The target was a phosphate ABC transporter substrate-binding protein from Alcanivorax.

Target sequence: MKGFKLTFLLIATLMGQPLWADLAVVVGKDALVDNVSTEDLRRLFKGQIRALDGTRVALLDMPEGSSIRDDFYYRLLHKHAAQMRSFRARMIFTGKGAPPRAVSGLSEMKVLLRAGDKVYIGYMDSSQVTPDLRVLMTFP

Starting nanobody, numbered sequentially along the chain: EVQLVESGGGQVETGGSLRLSCQASGSFSSIEEFAWFRQRPGKEREFVATIDSADDSTTYGSSVKGRFTISRDNAKSTVYLQMNSLKPEDTAVYYCYAYKGLKVSWGQGTQVTVSS

The two are predicted to dock like this:
Amino acid sequence: MKGFKLTFLLIATLMGQPLWADLAVVVGKDALVDNVSTEDLRRLFKGQIRALDGTRVALLDMPEGSSIRDDFYYRLLHKHAAQMRSFRARMIFTGKGAPPRAVSGLSEMKVLLRAGDKVYIGYMDSSQVTPDLRVLMTFP
Amino acid sequence: EVQLVESGGGQVETGGSLRLSCQASGSFSSIEEFAWFRQRPGKEREFVATIDSADDSTTYGSSVKGRFTISRDNAKSTVYLQMNSLKPEDTAVYYCYAYKGLKVSWGQGTQVTVSS
């Protein structure tokens, strides 16, 4: 299941397929962020840019060492956890910006996305997205 | 429409305790998530704690974990924030937050001042 936009909170498709945890990159429903390319997201999470189309964004991360965070960075940046730790350490050491804000888990991720006090960008299992959140991109 | 009214703010010495209350008018039982946020002087609003109405699971910001406790009392339509071991850094306006029906509601805030 890949390459097309599904509202796939899909329950059913179980005929011997491996179950994939599709990841969704999400914003609040009313966030002033339009279509975002994969390269824009790569640049954002690498700290190379801090805005999309003039709108400043704030990035959220799942907890360090969590499987969803490791999976996200592998899919987005093709970096395993050790490579990401080294990348973040270098970013901090060279003063090239702050890393994304780590949340304590899914609940804090959703509360911040919904609060709308900033344009937050986060990620979660696609099955956990609710109608008040908007998907920018899905990784199958 | 959910209306949220915070109370219980005030001045307290370092090391002290305070309990904030947030009373919800309207359909308390249909509120899906409650949270507390705060805004410290010169800082942006930050997450403090949340409680999920489905299972009462709680999550805390790292700066308050172990010192603050969020809870609720359905009979009183009230959410609480118990703040222990208070520090001057906890001085802020504290805001109640409720999520219901795809909408967020905010209280007007209550001031907490922790003196040295």
């Amino acid at each position: 299941m890949k390459g097309f936009k599904l509202t796939f909170l899909l329950i059913a498709t179980l005929m011997g397929q491996p179950l994939w945890a599709d990841l969704a990159v999400v914003v609040g429903k009313d966030a002033l962020v339009d279509n975002v390319s994969t390269e824009d997201l790569r640049r954002l999470f690498k700290g190379q840019i801090r805005a999309l189309d003039g709108t400043r964004v704030a990035l959220l991360d799942m907890p360090e060492g969590s499987s969803i965070r490791d999976d996200f960075y592998y899919r987005l940046l093709h970096k395993h956890a050790a490579q990401m730790r080294s990348f973040r350490a270098r970013m901090i050491f060279t003063g090239k910006g702050a890393p994304p804000r780590a949340v304590s888990g899914l609940s804090e991720m959703k509360v911040l996305l919904r609060a709308g006090d900033k344009v937050y960008i986060g990620y979660m299992d696609s099955s956990q997205v609710t109608p008040d959140l908007r998907v920018l991109m899905t990784f199958p | 429409e959910v209306q949220l009214v915070e109370s219980g703010g005030g001045q307290v010495e370092t090391g002290g305790s305070l309990r904030l209350s947030c009373q919800a008018s309207g359909s308390f039982s249909s509120i899906e998530e409650f949270a507390w946020f705060r805004q410290r002087p010169g800082k942006e609003r930050e997450f403090v704690a949340t409680i999920d109405s489905a299972d009462d699971s709680t999550t805390y910001g790292s700066s308050v974990k172990g010192r603050f406790t969020i809870s609720r009392d359905n009979a009183k339509s009230t959410v609480y924030l118990q703040m222990n071991s208070l520090k001057p850094e906890d001085t802020a306006v504290y805001y109640c937050y409720a999520y219901k029906g795809l909408k967020v509601s905010w209280g007007q805030g209550t001031q907490v001042t922790v003196s040295s």

Every structure and binding effect described here was computed, and none was measured.

We begin with D52E, in the nanobody's CDR2, where Asp52 had no steady contact with the target. The mutant ranked better and became the parent sequence. Glu52 formed a hydrogen bond to the target's Ser107, probably because its extra methylene brought the carboxylate within reach.

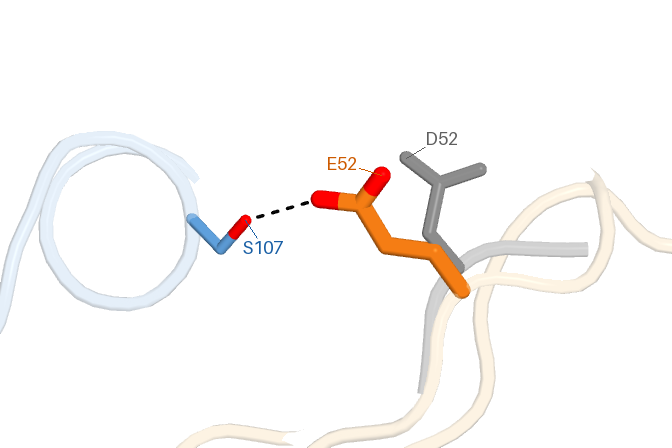
D52E near the target's Ser107, with the old side chain in gray, the new one in orange and target residues in blue. Dashes in these pictures mark polar contacts in a single prediction; the text follows the consensus of the predictions, so the two can differ.

Also in CDR2, T50K replaced a threonine that rested against the target's Val111. Predicted binding was far weaker. The model could not place the mutant reliably, and a long, charged lysine presumably fitted poorly against this nonpolar helix residue.

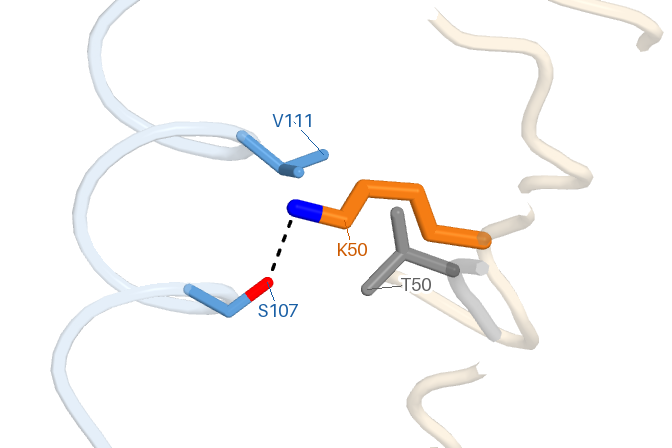
T50K with the target's Ser107 and Val111.

Y99L took us to CDR3, where Tyr99 lay against the target's Arg114 and Asp132 and hydrogen-bonded to both. This mutant was expected to be a much weaker binder, and no dependable complex emerged. Leucine lacks both the hydroxyl and the flat ring, so either loss could have mattered.

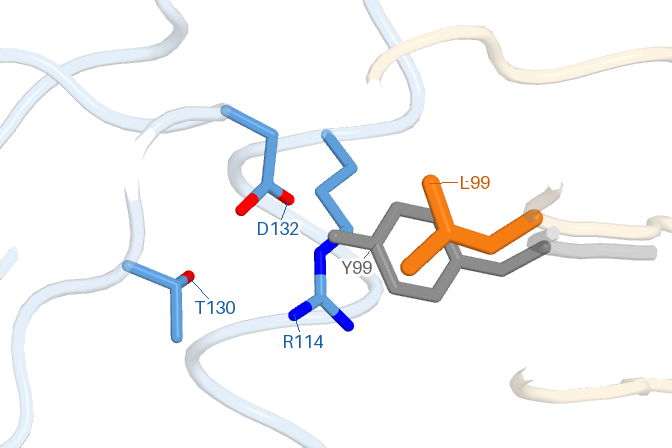
Y99L with the target's Arg114, Thr130 and Asp132.

Further along CDR3, L102R changed a leucine that nestled against Pro131 and Asp132 in a target loop. The mutation was computed to be strongly unfavorable and left the binding geometry uncertain. Arginine might seem a good partner for aspartate, but the leucine's compact, nonpolar contact was apparently worth more.

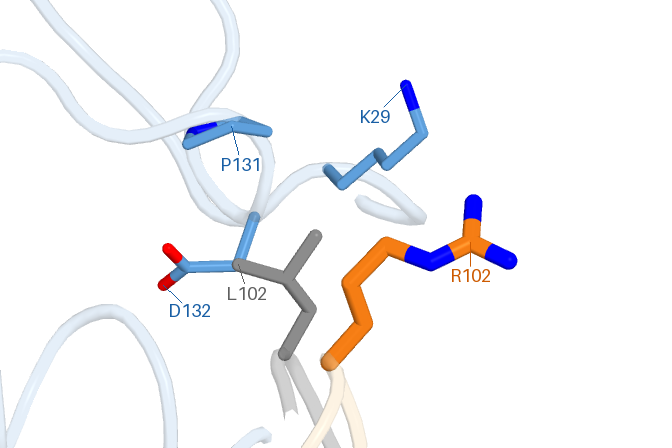
L102R with the target's Lys29, Pro131 and Asp132.

L102P put proline in place of the same leucine, beside the target's Pro131 and Asp132. It ranked far worse than the parent sequence, with no trustworthy placement. Being nonpolar was evidently not enough: proline has less reach and may also have distorted the CDR3 backbone.

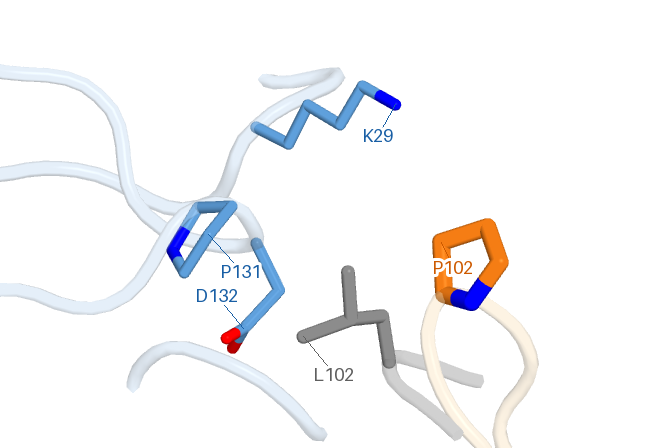
L102P with the target's Lys29, Pro131 and Asp132.

Back in CDR2, A54S altered an alanine with no lasting hold on the target. Predicted binding was essentially unchanged, and the parent sequence kept its alanine. Ser54 made no steady contact either, so its hydroxyl seemed to have nothing to offer the interface.

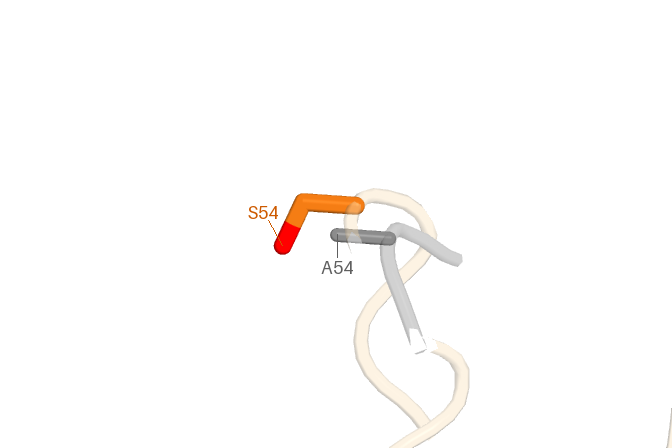
A54S, with no target residue close enough to draw.

F34V, in CDR1, replaced a phenylalanine that likewise had no steady target contact. By the model, this mutant was more likely to bind, and it became the parent sequence, now carrying D52E and F34V. Val34 did not engage the target either, so the contacts did not explain the gain.

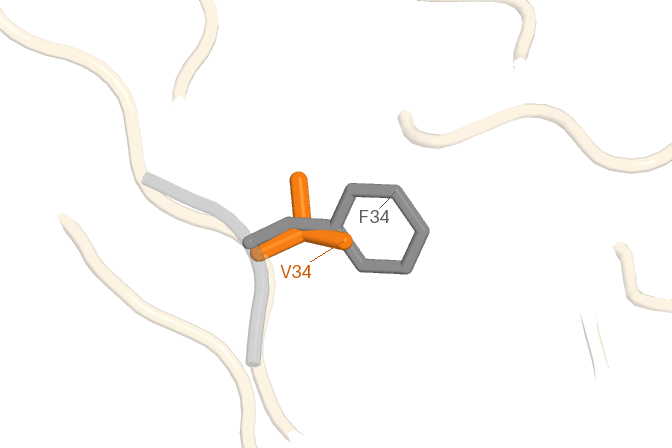
F34V, with no target residue near enough to be shown.

With V104R we returned to CDR3, where the nanobody's Val104 leaned on the target's Arg114. The mutant ranked far worse, and its position on the target was unresolved. A likely reason is that it put a bulky positive side chain beside another positive charge.

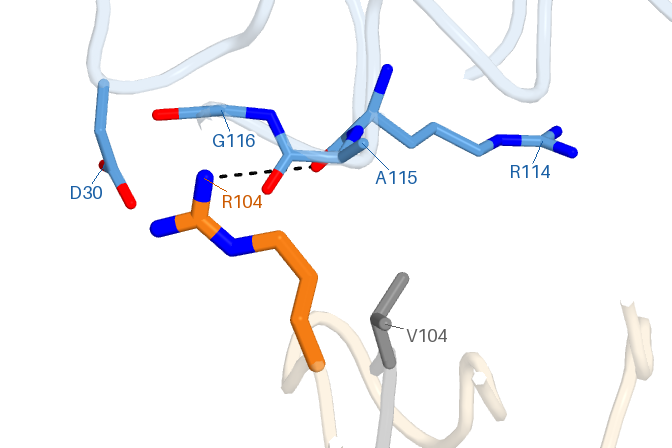
V104R with the target's Asp30, Arg114, Ala115 and Gly116.

Y99F removed just the hydroxyl from Tyr99, the residue that touched and hydrogen-bonded to the target's Arg114 and Asp132. Predicted binding was weaker, though the drop was smaller than with leucine. Phe99 still lay against both residues but had lost the hydrogen bonds. This suggested that the ring maintained the fit and the hydroxyl strengthened it.

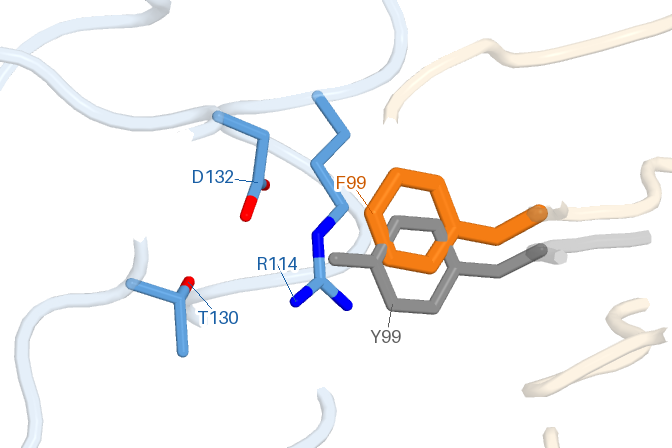
Y99F with the target's Arg114, Thr130 and Asp132.

In CDR2, T59V changed a threonine that only grazed the target's Ser104, Ser107 and Glu108. The model judged this mutant much less likely to bind and found no convincing arrangement for it. Valine is nearly the same shape as threonine, so these polar surroundings may have favored a hydroxyl, although such light contacts hardly explained the size of the loss.

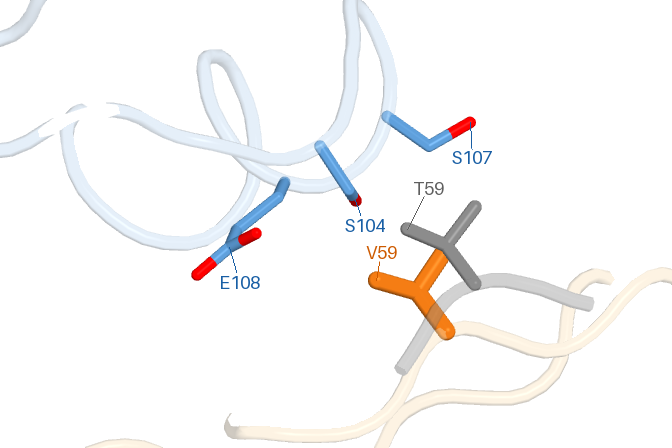
T59V with the target's Ser104, Ser107 and Glu108.

Y97K, at the base of CDR3, replaced a tyrosine that covered the target's Val111 and Ala115. It was computed to be highly unfavorable, and the complex could not be modelled with confidence. Lysine probably removed a broad contact surface while bringing charge onto a nonpolar patch.

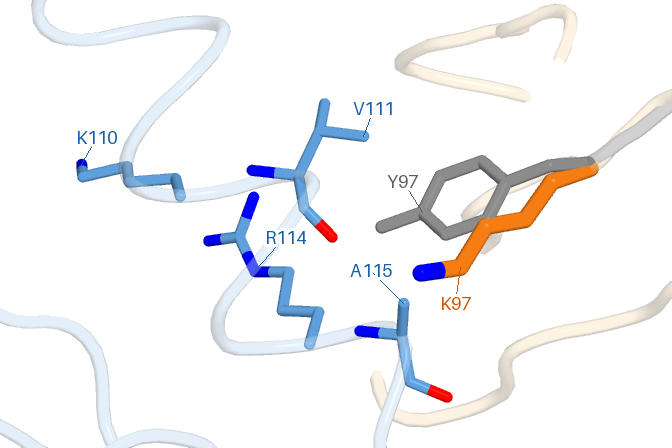
Y97K laid onto the earlier design's pose, with the target's Lys110, Val111, Arg114 and Ala115.

Y99N offered a small polar side chain in place of Tyr99 and its contacts with the target's Arg114 and Asp132. The mutant was expected to be a far weaker binder and had no reliable pose. Asparagine can form hydrogen bonds, but presumably lacked the reach and ring surface that this site favored.

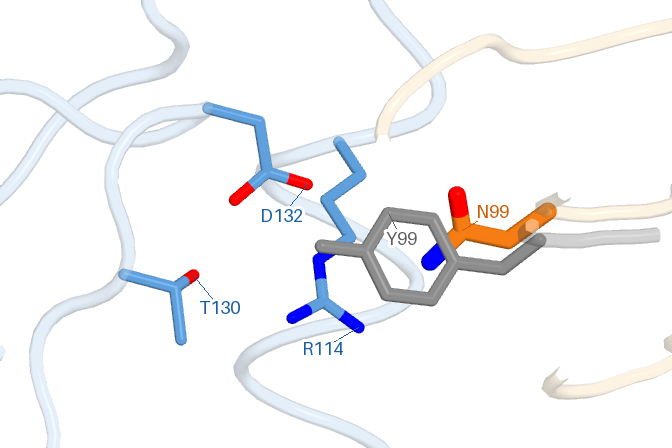
Y99N with the target's Arg114, Thr130 and Asp132.

L102Q tested a neutral, polar residue where Leu102 met the target's Pro131 and Asp132. Predicted binding was much weaker, with no well-defined complex. Taken with arginine and proline, this pointed to a preference for leucine's particular combination of size, shape and nonpolar surface.

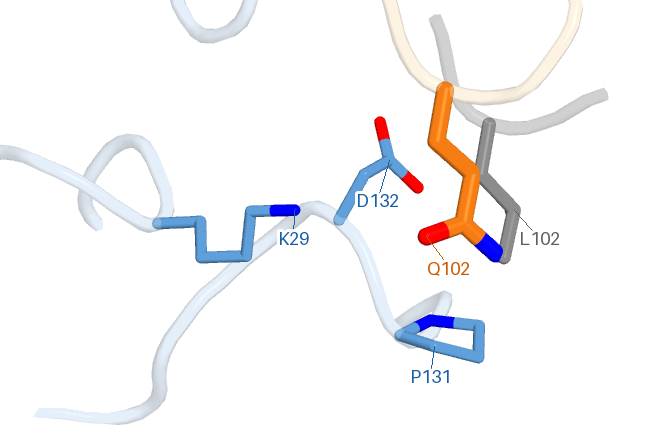
L102Q with the target's Lys29, Pro131 and Asp132.

Y97V put a small nonpolar residue where Tyr97 lay across the target's Val111 and Ala115. It ranked far worse, and the model did not settle on a binding mode. Since valine is uncharged, the earlier lysine result probably reflected loss of the large ring as well as any cost of charge.

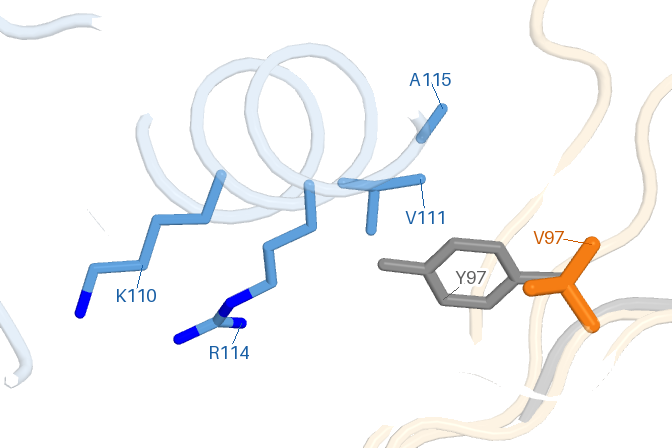
Y97V laid onto the earlier design's pose, with the target's Lys110, Val111, Arg114 and Ala115.

In CDR1, A35V enlarged an alanine that just brushed the target's Val111. The mutant was far less likely to bind, by the model, and could not be positioned with any certainty. The light contact may have marked a tight space with little room beyond a methyl group.

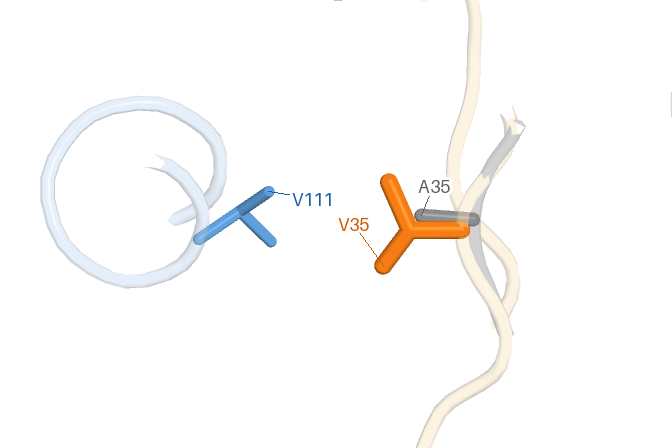
A35V with the target's Val111.

Nearby, E33T replaced a CDR1 glutamate that formed a salt bridge with the target's Arg114. Predicted binding was far stronger, and this mutant became the parent sequence. Thr33 gave up that salt bridge and only skimmed the target's Val111. Elsewhere, the nanobody's framework Arg45 gained a salt bridge with the target's Asp117, and its Glu52 settled against the target's Ser107, while its Tyr60 lost a backbone hydrogen bond to the target's Ser104. The smaller side chain may have let the nanobody reseat itself, with gains across the interface outweighing the losses.

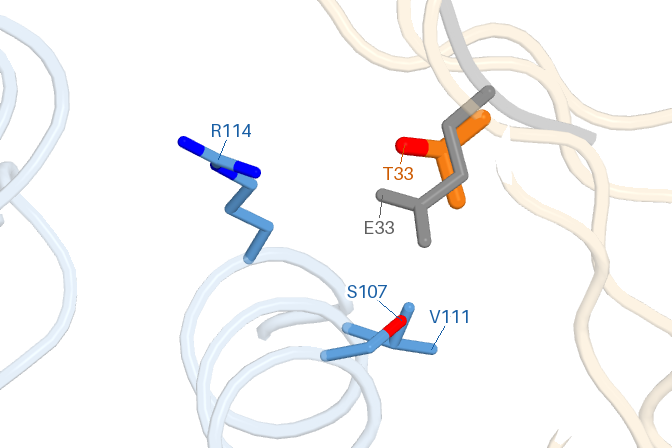
E33T with the target's Ser107, Val111 and Arg114.

Y97G removed the side chain of Tyr97, which in this parent sequence contacted the target's Val111 and Ala115 and hydrogen-bonded to the Val111 backbone. The mutation was computed to be very unfavorable and yielded no credible complex. Like lysine and valine, glycine presumably could not replace the ring and its well-placed hydroxyl.

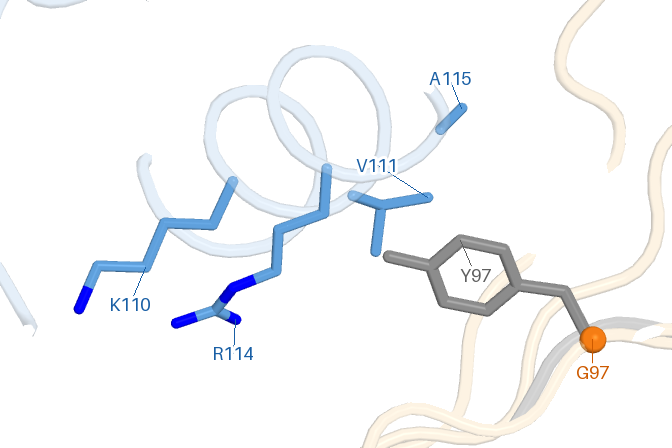
Y97G laid onto the earlier design's pose, with the target's Lys110, Val111, Arg114 and Ala115.

A35F placed an aromatic ring where Ala35 lightly touched the target's Val111. This mutant was expected to be a much weaker binder, and its placement was unreliable. Together with valine, it suggested that extra bulk here crowded either the interface or the nanobody's own neighboring side chains.

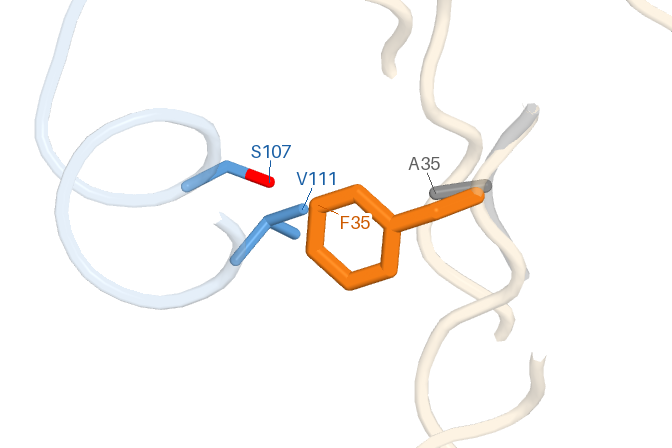
A35F laid onto the earlier design's pose, with the target's Ser107 and Val111.

The best design overall carried D52E, F34V and E33T. It ranked far better than the starting nanobody, and its interface was predicted with confidence.

Final sequence: EVQLVESGGGQVETGGSLRLSCQASGSFSSIETVAWFRQRPGKEREFVATIESADDSTTYGSSVKGRFTISRDNAKSTVYLQMNSLKPEDTAVYYCYAYKGLKVSWGQGTQVTVSS

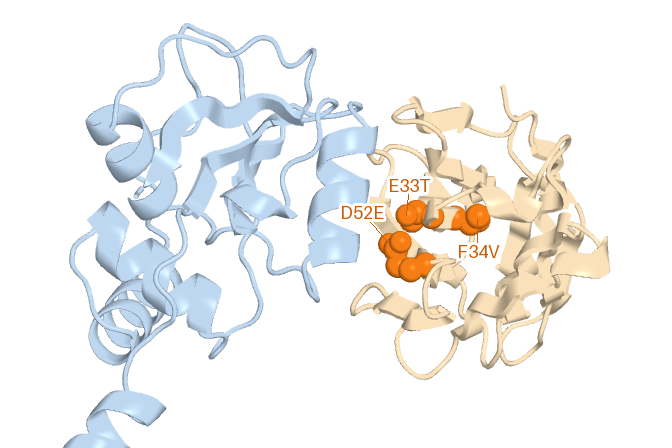
The whole final complex, with the target in pale blue, the nanobody in pale orange and the side chains that differ from the start as orange spheres.

So what did this target want from a binder? The predictions favored broad aromatic cover over its helical patch of Val111, Leu112 and Ala115. The nanobody supplied this with Tyr97 and with framework Phe37, Phe47 and Trp106, although only Tyr97 was tested. The target's Arg114 and Asp132 favored both the ring and the hydroxyl of the nanobody's Tyr99. Alongside it, the nonpolar Val104 and Leu102 suited the target's Arg114 and Pro131, respectively.

Around that core, the model favored a glutamate at nanobody position 52 to reach the target's Ser107, and threonine at 59 beside the target's Ser104 and Glu108. The nanobody's Glu44 and Arg45, never varied, paired with the target's Lys118 and Asp117. In CDR1, threonine was preferred to glutamate at 33, even at the cost of a salt bridge, and valine to phenylalanine at 34, for reasons the contacts did not reveal.

The changes the predictions argued against were positive charge at nanobody positions 50, 97, 102 and 104, loss of either tyrosine ring at 97 or 99, glutamine or proline at 102, valine at 59, and added bulk at 35.